Design review: a nanobody against a DUF6950 protein

A helix-borne tryptophan was the landmark of this site, its broad indole ring meeting several binder side chains at once. The target was a DUF6950 domain-containing protein from Hyphomicrobiales.

Target sequence: MSRAGALAAFLKPFAEKPVEWGIDDCTAVCARWLWQNGHAFELPIYRTRREAQAIIIRHGGLVATWDALLPTSIGERIGSPELGDIGIIDTRRYGPIGIIVAEGGVCLWREEHGGFHWIKPRDFLKVWALPE

Starting nanobody: QLQLVESGGGLVQAGGSLRLSCTASGSAFLMGWFRQGPGKEREFVASIDVSDGSTYYVDSVKGRFTISRDNAKNTLYLQMNSLKSEDTAVYYCAALAFSGGYQRTHWGKGTRVTVSS

All structures and effects on binding were computed rather than measured. Numbering runs sequentially along each chain, without an antibody scheme.

Initially, binder L30, F34, S47, A94, L96 and T105 surrounded that tryptophan, target W35. Binder residues 101–105 ran alongside target loop residues 42–45, while binder D49 and R104 formed salt bridges with target R32 and E42, respectively. A script chose the swaps, and each variant was built on and compared with the baseline, the best design up to that point.

1. T105N versus the baseline: the predicted advantage went to the variant. Threonine had touched and hydrogen-bonded to target W35; asparagine lay against target A40 instead, keeping the backbone hydrogen bond to target E42. Its amide may have suited this loop edge better. T105N was carried forward.

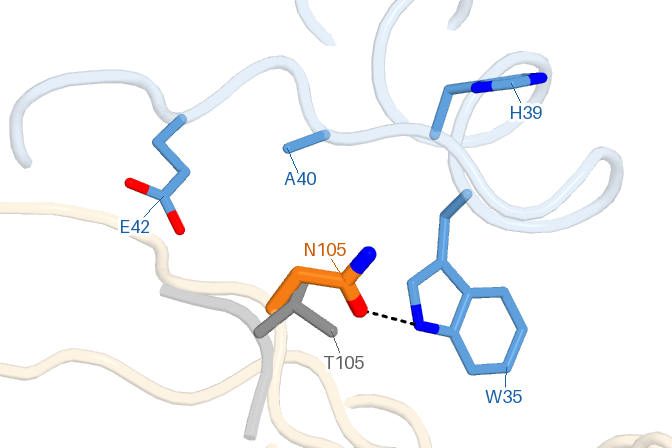
T105N, with the old side chain gray, the new one orange, and target W35, H39, A40 and E42 blue. In every panel, a dashed line is a polar contact in that particular model; the description keeps to bonds found in a majority of the models.

2. Computationally, the binder carrying Y102A bound far less favorably than the baseline. Tyrosine had rested against target L43 and P44, and with alanine the binder could not be placed reliably. A methyl group probably covered too little of this nonpolar patch.

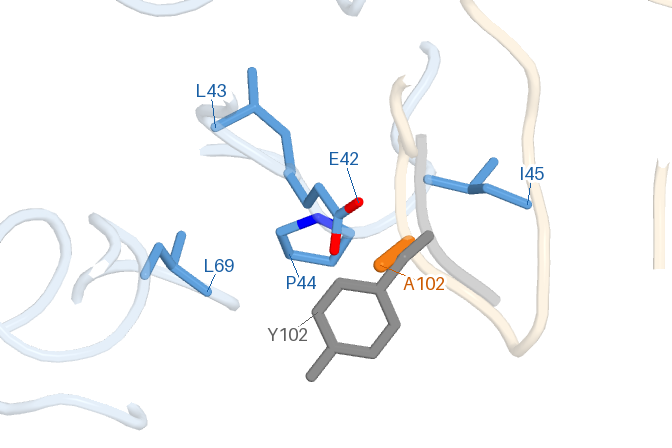
Y102A overlaid on the baseline pose, near target L43, P44 and I45.

3. In this model, G101R/Y102L/N105A appeared to leave the binder much worse at binding. G101 had shared a backbone hydrogen bond with target I45, Y102 had covered target L43 and P44, and N105 had met target A40. No dependable pose emerged, and the swaps' separate costs were unresolved.

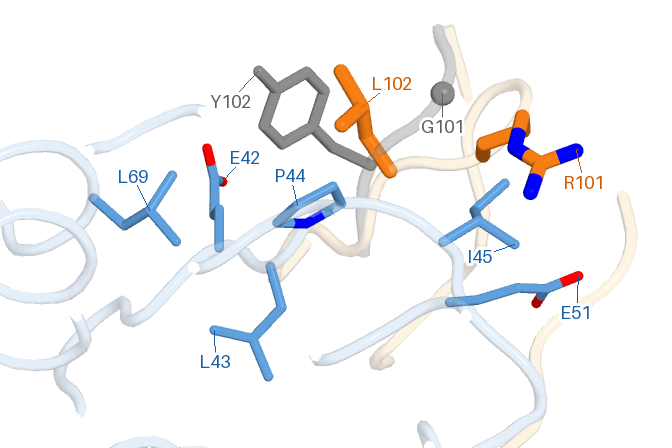
G101R and Y102L overlaid on the baseline pose, near target L43, P44 and I45.

4. The binder with D52Y was a predicted hit comparable to the baseline. Aspartate had made no steady contact, whereas tyrosine leaned on target K17 and hydrogen-bonded to it and target E20. Binder S54 also reached target P13. The added contacts brought no clear benefit, and D52 stayed.

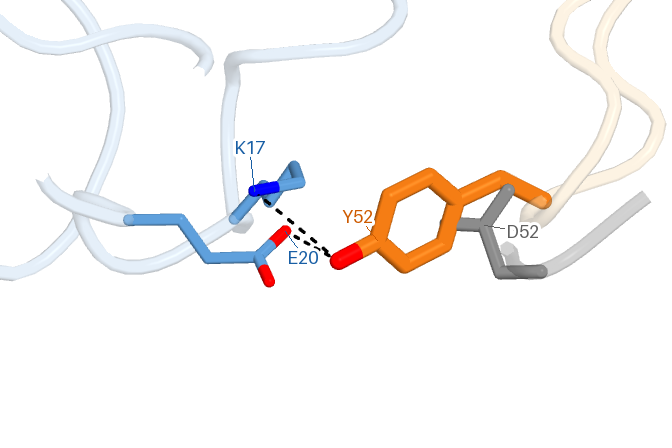
D52Y beside target K17 and E20.

5. Modelled engagement of the target by the D49E/G101T/N105L variant waned sharply, leaving its position uncertain. Glutamate kept the charge that had paired with target R32 but lengthened its reach. Threonine added branching where glycine had bonded to target I45, and leucine replaced the amide beside target A40. Any of these could have been responsible.

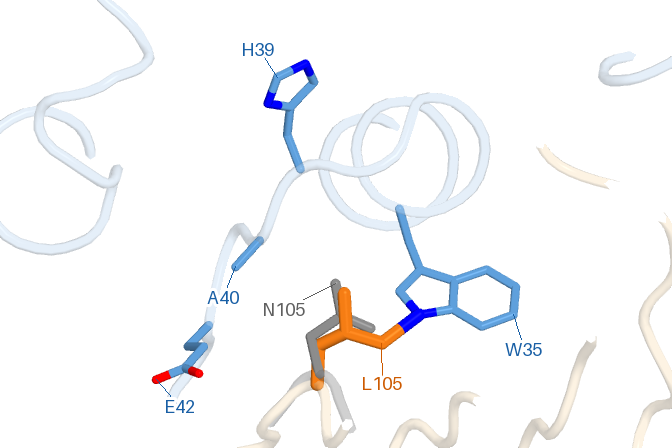
N105L beside target W35, H39, A40 and E42.

6. As a result of L96A/Q103Y/N105V, much predicted affinity was lost. The original residues had met target W35, L43 and A40, respectively; the new contacts could not be assigned. Trimming leucine plausibly uncovered part of the indole, although that swap was not isolated.

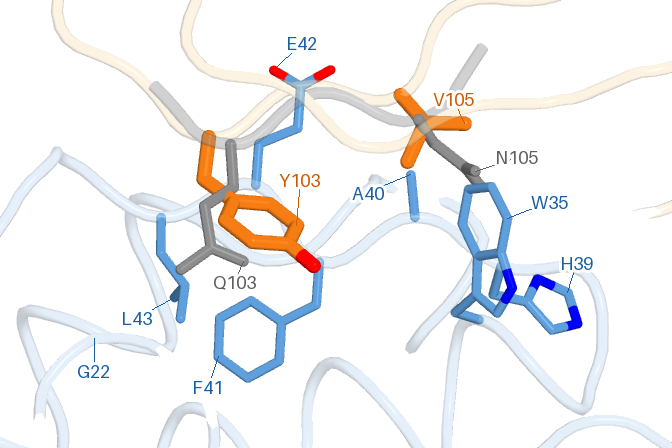
Q103Y and N105V near target W35, A40 and L43.

7. L30F versus the baseline: a large computed advantage to the baseline. Leucine had fitted against target R32 and W35, while phenylalanine yielded no trustworthy complex. Both are hydrophobic, so the larger, rigid ring was probably the wrong shape for the space.

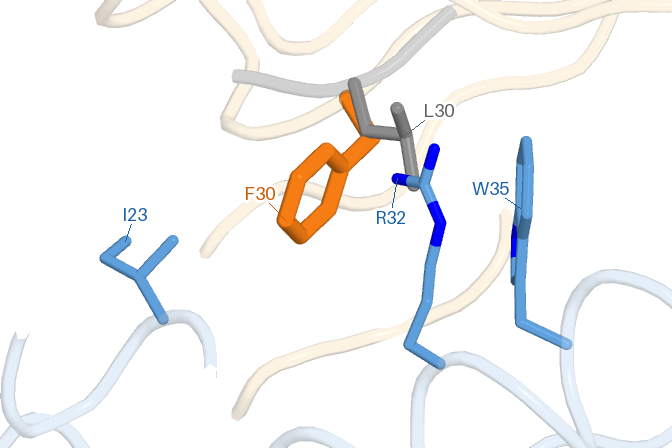
L30F near target I23, R32 and W35.

8. Computationally, the binder carrying L30V bound unfavorably compared with the baseline. The shorter valine still touched target W35 but no longer reached target R32. Together with L30F, this suggested a narrow size preference centered on leucine.

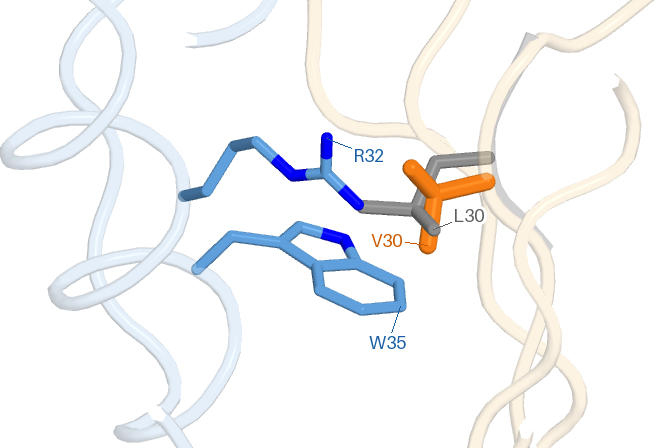
L30V beside target R32 and W35.

9. In this model, Y56L/L96V/Y102I appeared to make binding far poorer. The replaced residues had contacted target A9, W35 and the L43–P44 pair, respectively, and the variant found no convincing placement. Three smaller side chains may have filled the interface less well despite being hydrophobic.

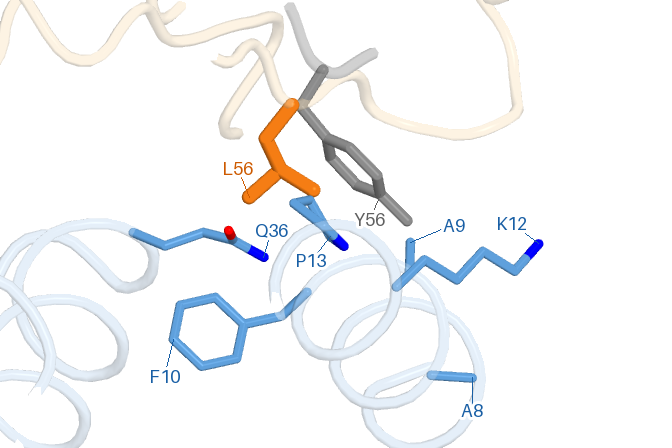
Y56L near target A9, K12 and P13.

10. The binder with D49L/Y102L/Q103V was predicted to be a much weaker hit, with no settled pose. It lacked the charge that had paired with target R32, the ring over target P44 and the glutamine against target L43. Their individual contributions could not be separated.

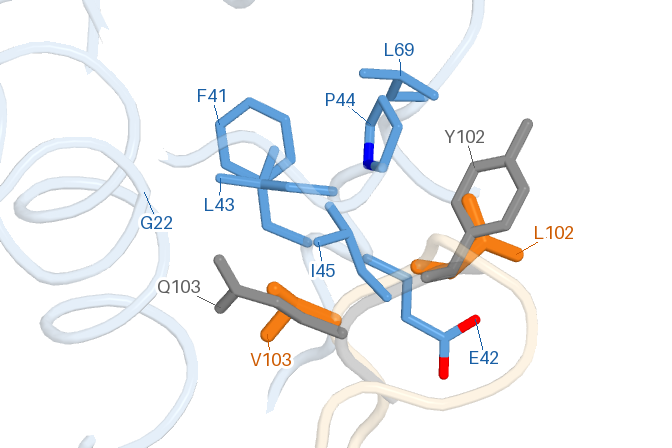
Y102L and Q103V overlaid on the baseline pose, near target G22, L43 and P44.

11. Computed engagement by the Q103R/R104K/N105T variant fell steeply, and its geometry was unreliable. Q103 had paired backbones with target L43, and R104 had formed a salt bridge with target E42. Lysine preserved that positive charge, but arginine at 103 added another, and threonine undid the earlier gain. No single cause was established.

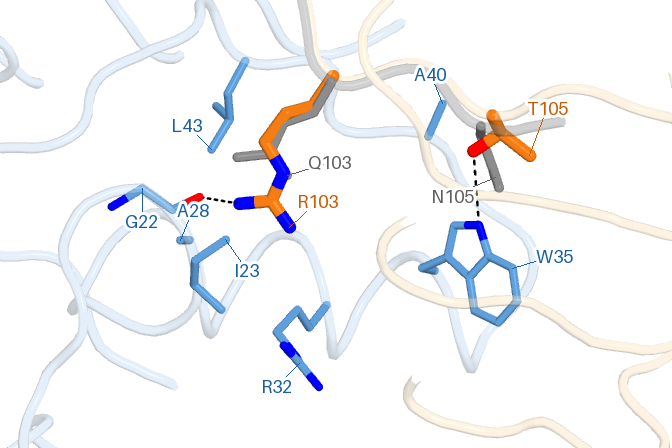
Q103R and N105T near target R32, W35, A40 and L43.

12. As a result of M31L, predicted affinity was lost. Methionine and leucine both only grazed target W35, so the contacts did not explain the decline.

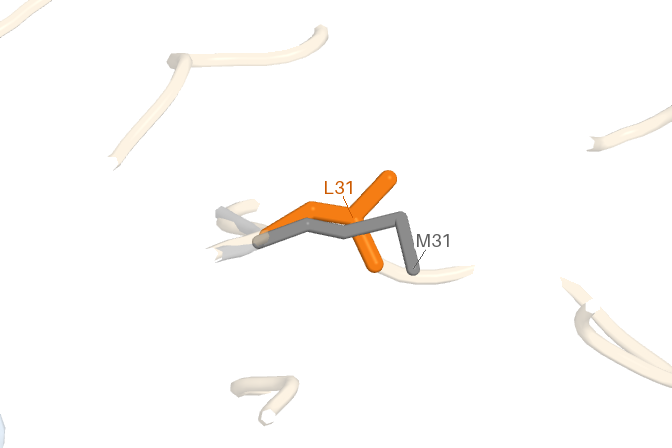
M31L, with no target residue close enough to be drawn.

13. Y102L versus the baseline: the modelled advantage lay heavily with the baseline. Tyrosine's contacts with target L43 and P44 gave way to an uncertain pose. With alanine also disfavored, the patch seemed to need tyrosine's broad ring rather than simply a nonpolar group. This swap alone might have accounted for variants 3 and 10.

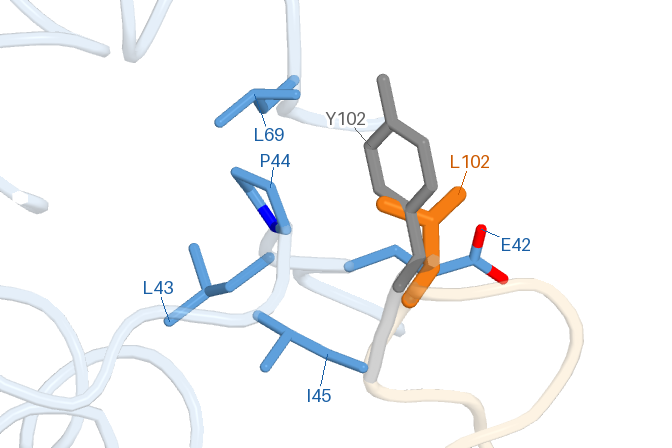
Y102L near target L43, P44, I45 and L69.

14. Computationally, the binder carrying N105H bound less favorably than the baseline. Histidine retained the contacts with target A40 and E42, touched target W35 and hydrogen-bonded to the backbone of target H39. These extra interactions left the loss unexplained.

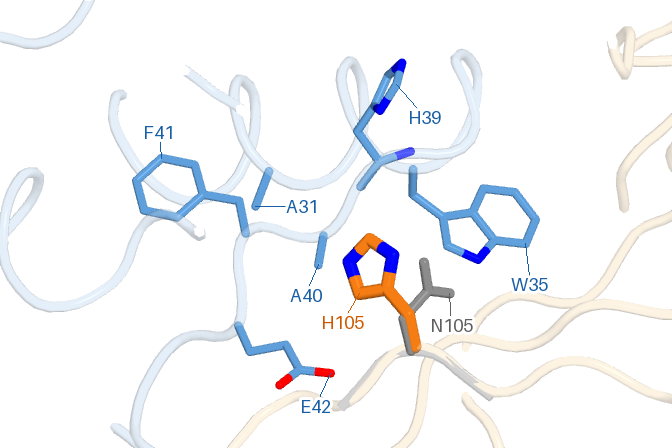
N105H beside target W35, H39, A40 and E42.

15. In this model, D49G/F98E/R104L appeared to leave the binder far less able to bind, and no credible arrangement emerged. The swaps removed the salt-bridge partners of target R32 and E42 and put a carboxylate where phenylalanine had met target I23 and I45. Each was plausibly costly, but none was tried alone.

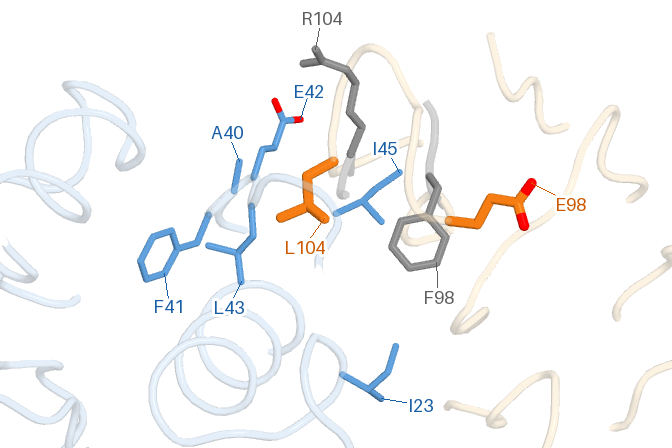
F98E and R104L overlaid on the baseline pose, near target I23, E42 and I45.

16. Predicted engagement by the Y56V/G101D/N105W variant waned greatly. The former residues had contacted target A9, I45 and A40, respectively; their replacements could not be located with confidence. Aspartate may have disturbed a backbone shape that glycine allowed, or tryptophan may have crowded the loop.

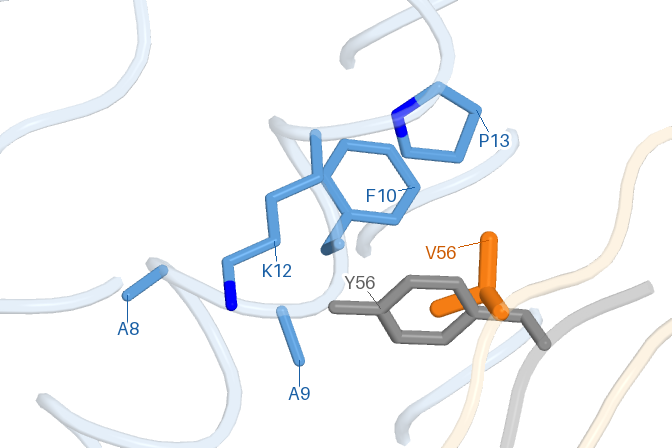
Y56V near target A9, K12 and P13.

17. As a result of D52W/Y56V/N105H, a great deal of predicted affinity was gained. Tryptophan lay against target K17, where aspartate had lacked a steady partner. Valine kept target A9 and added target P13, which binder S54 also reached. Histidine met target W35, H39 and A40 and bonded to the H39 backbone, while the backbone bond to target E42 disappeared. Broader packing may have helped, but no swap earned individual credit, and N105H alone had been unfavorable. All three were carried forward.

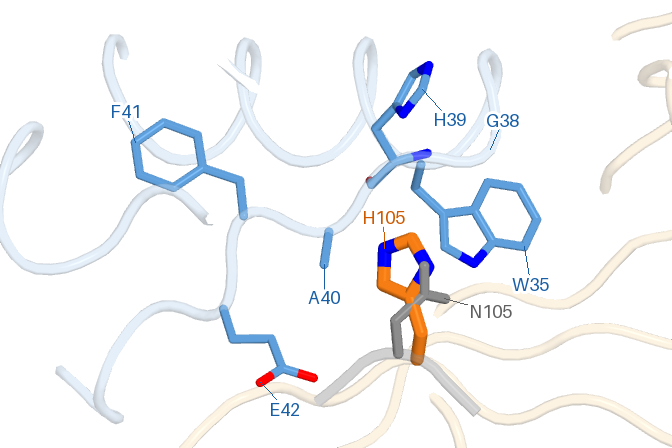
N105H beside target W35, G38, H39 and A40.

The best design overall was variant 17, which differed from the start by D52W/Y56V/T105H and was predicted to bind far better.

Final nanobody: QLQLVESGGGLVQAGGSLRLSCTASGSAFLMGWFRQGPGKEREFVASIDVSWGSTVYVDSVKGRFTISRDNAKNTLYLQMNSLKSEDTAVYYCAALAFSGGYQRHHWGKGTRVTVSS

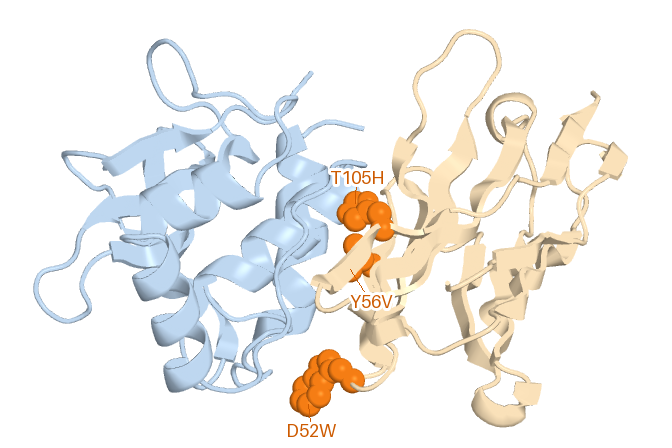
The final complex, with the target pale blue, the binder pale orange and side chains differing from the start as orange spheres.

The predictions favored a close hydrophobic fit around target W35, supplied by binder L30, F34 and L96, together with a grip on the neighboring loop. There, binder G101 and Q103 paired backbones with target I45 and L43, Y102 covered target L43 and P44, and F98 met target I23 and I45. An acid at binder 49 and a base at 104 complemented target R32 and E42. Single swaps supported keeping L30, M31 and Y102; the case for the other positions rested on contacts or combined swaps.

Binder W52, V56 and H105 were favored as a set, spreading contact over target K17, P13 and H39. The predictions argued against enlarging or shortening binder L30, replacing the ring of Y102 with an aliphatic group, and assuming that extra contacts alone meant tighter binding.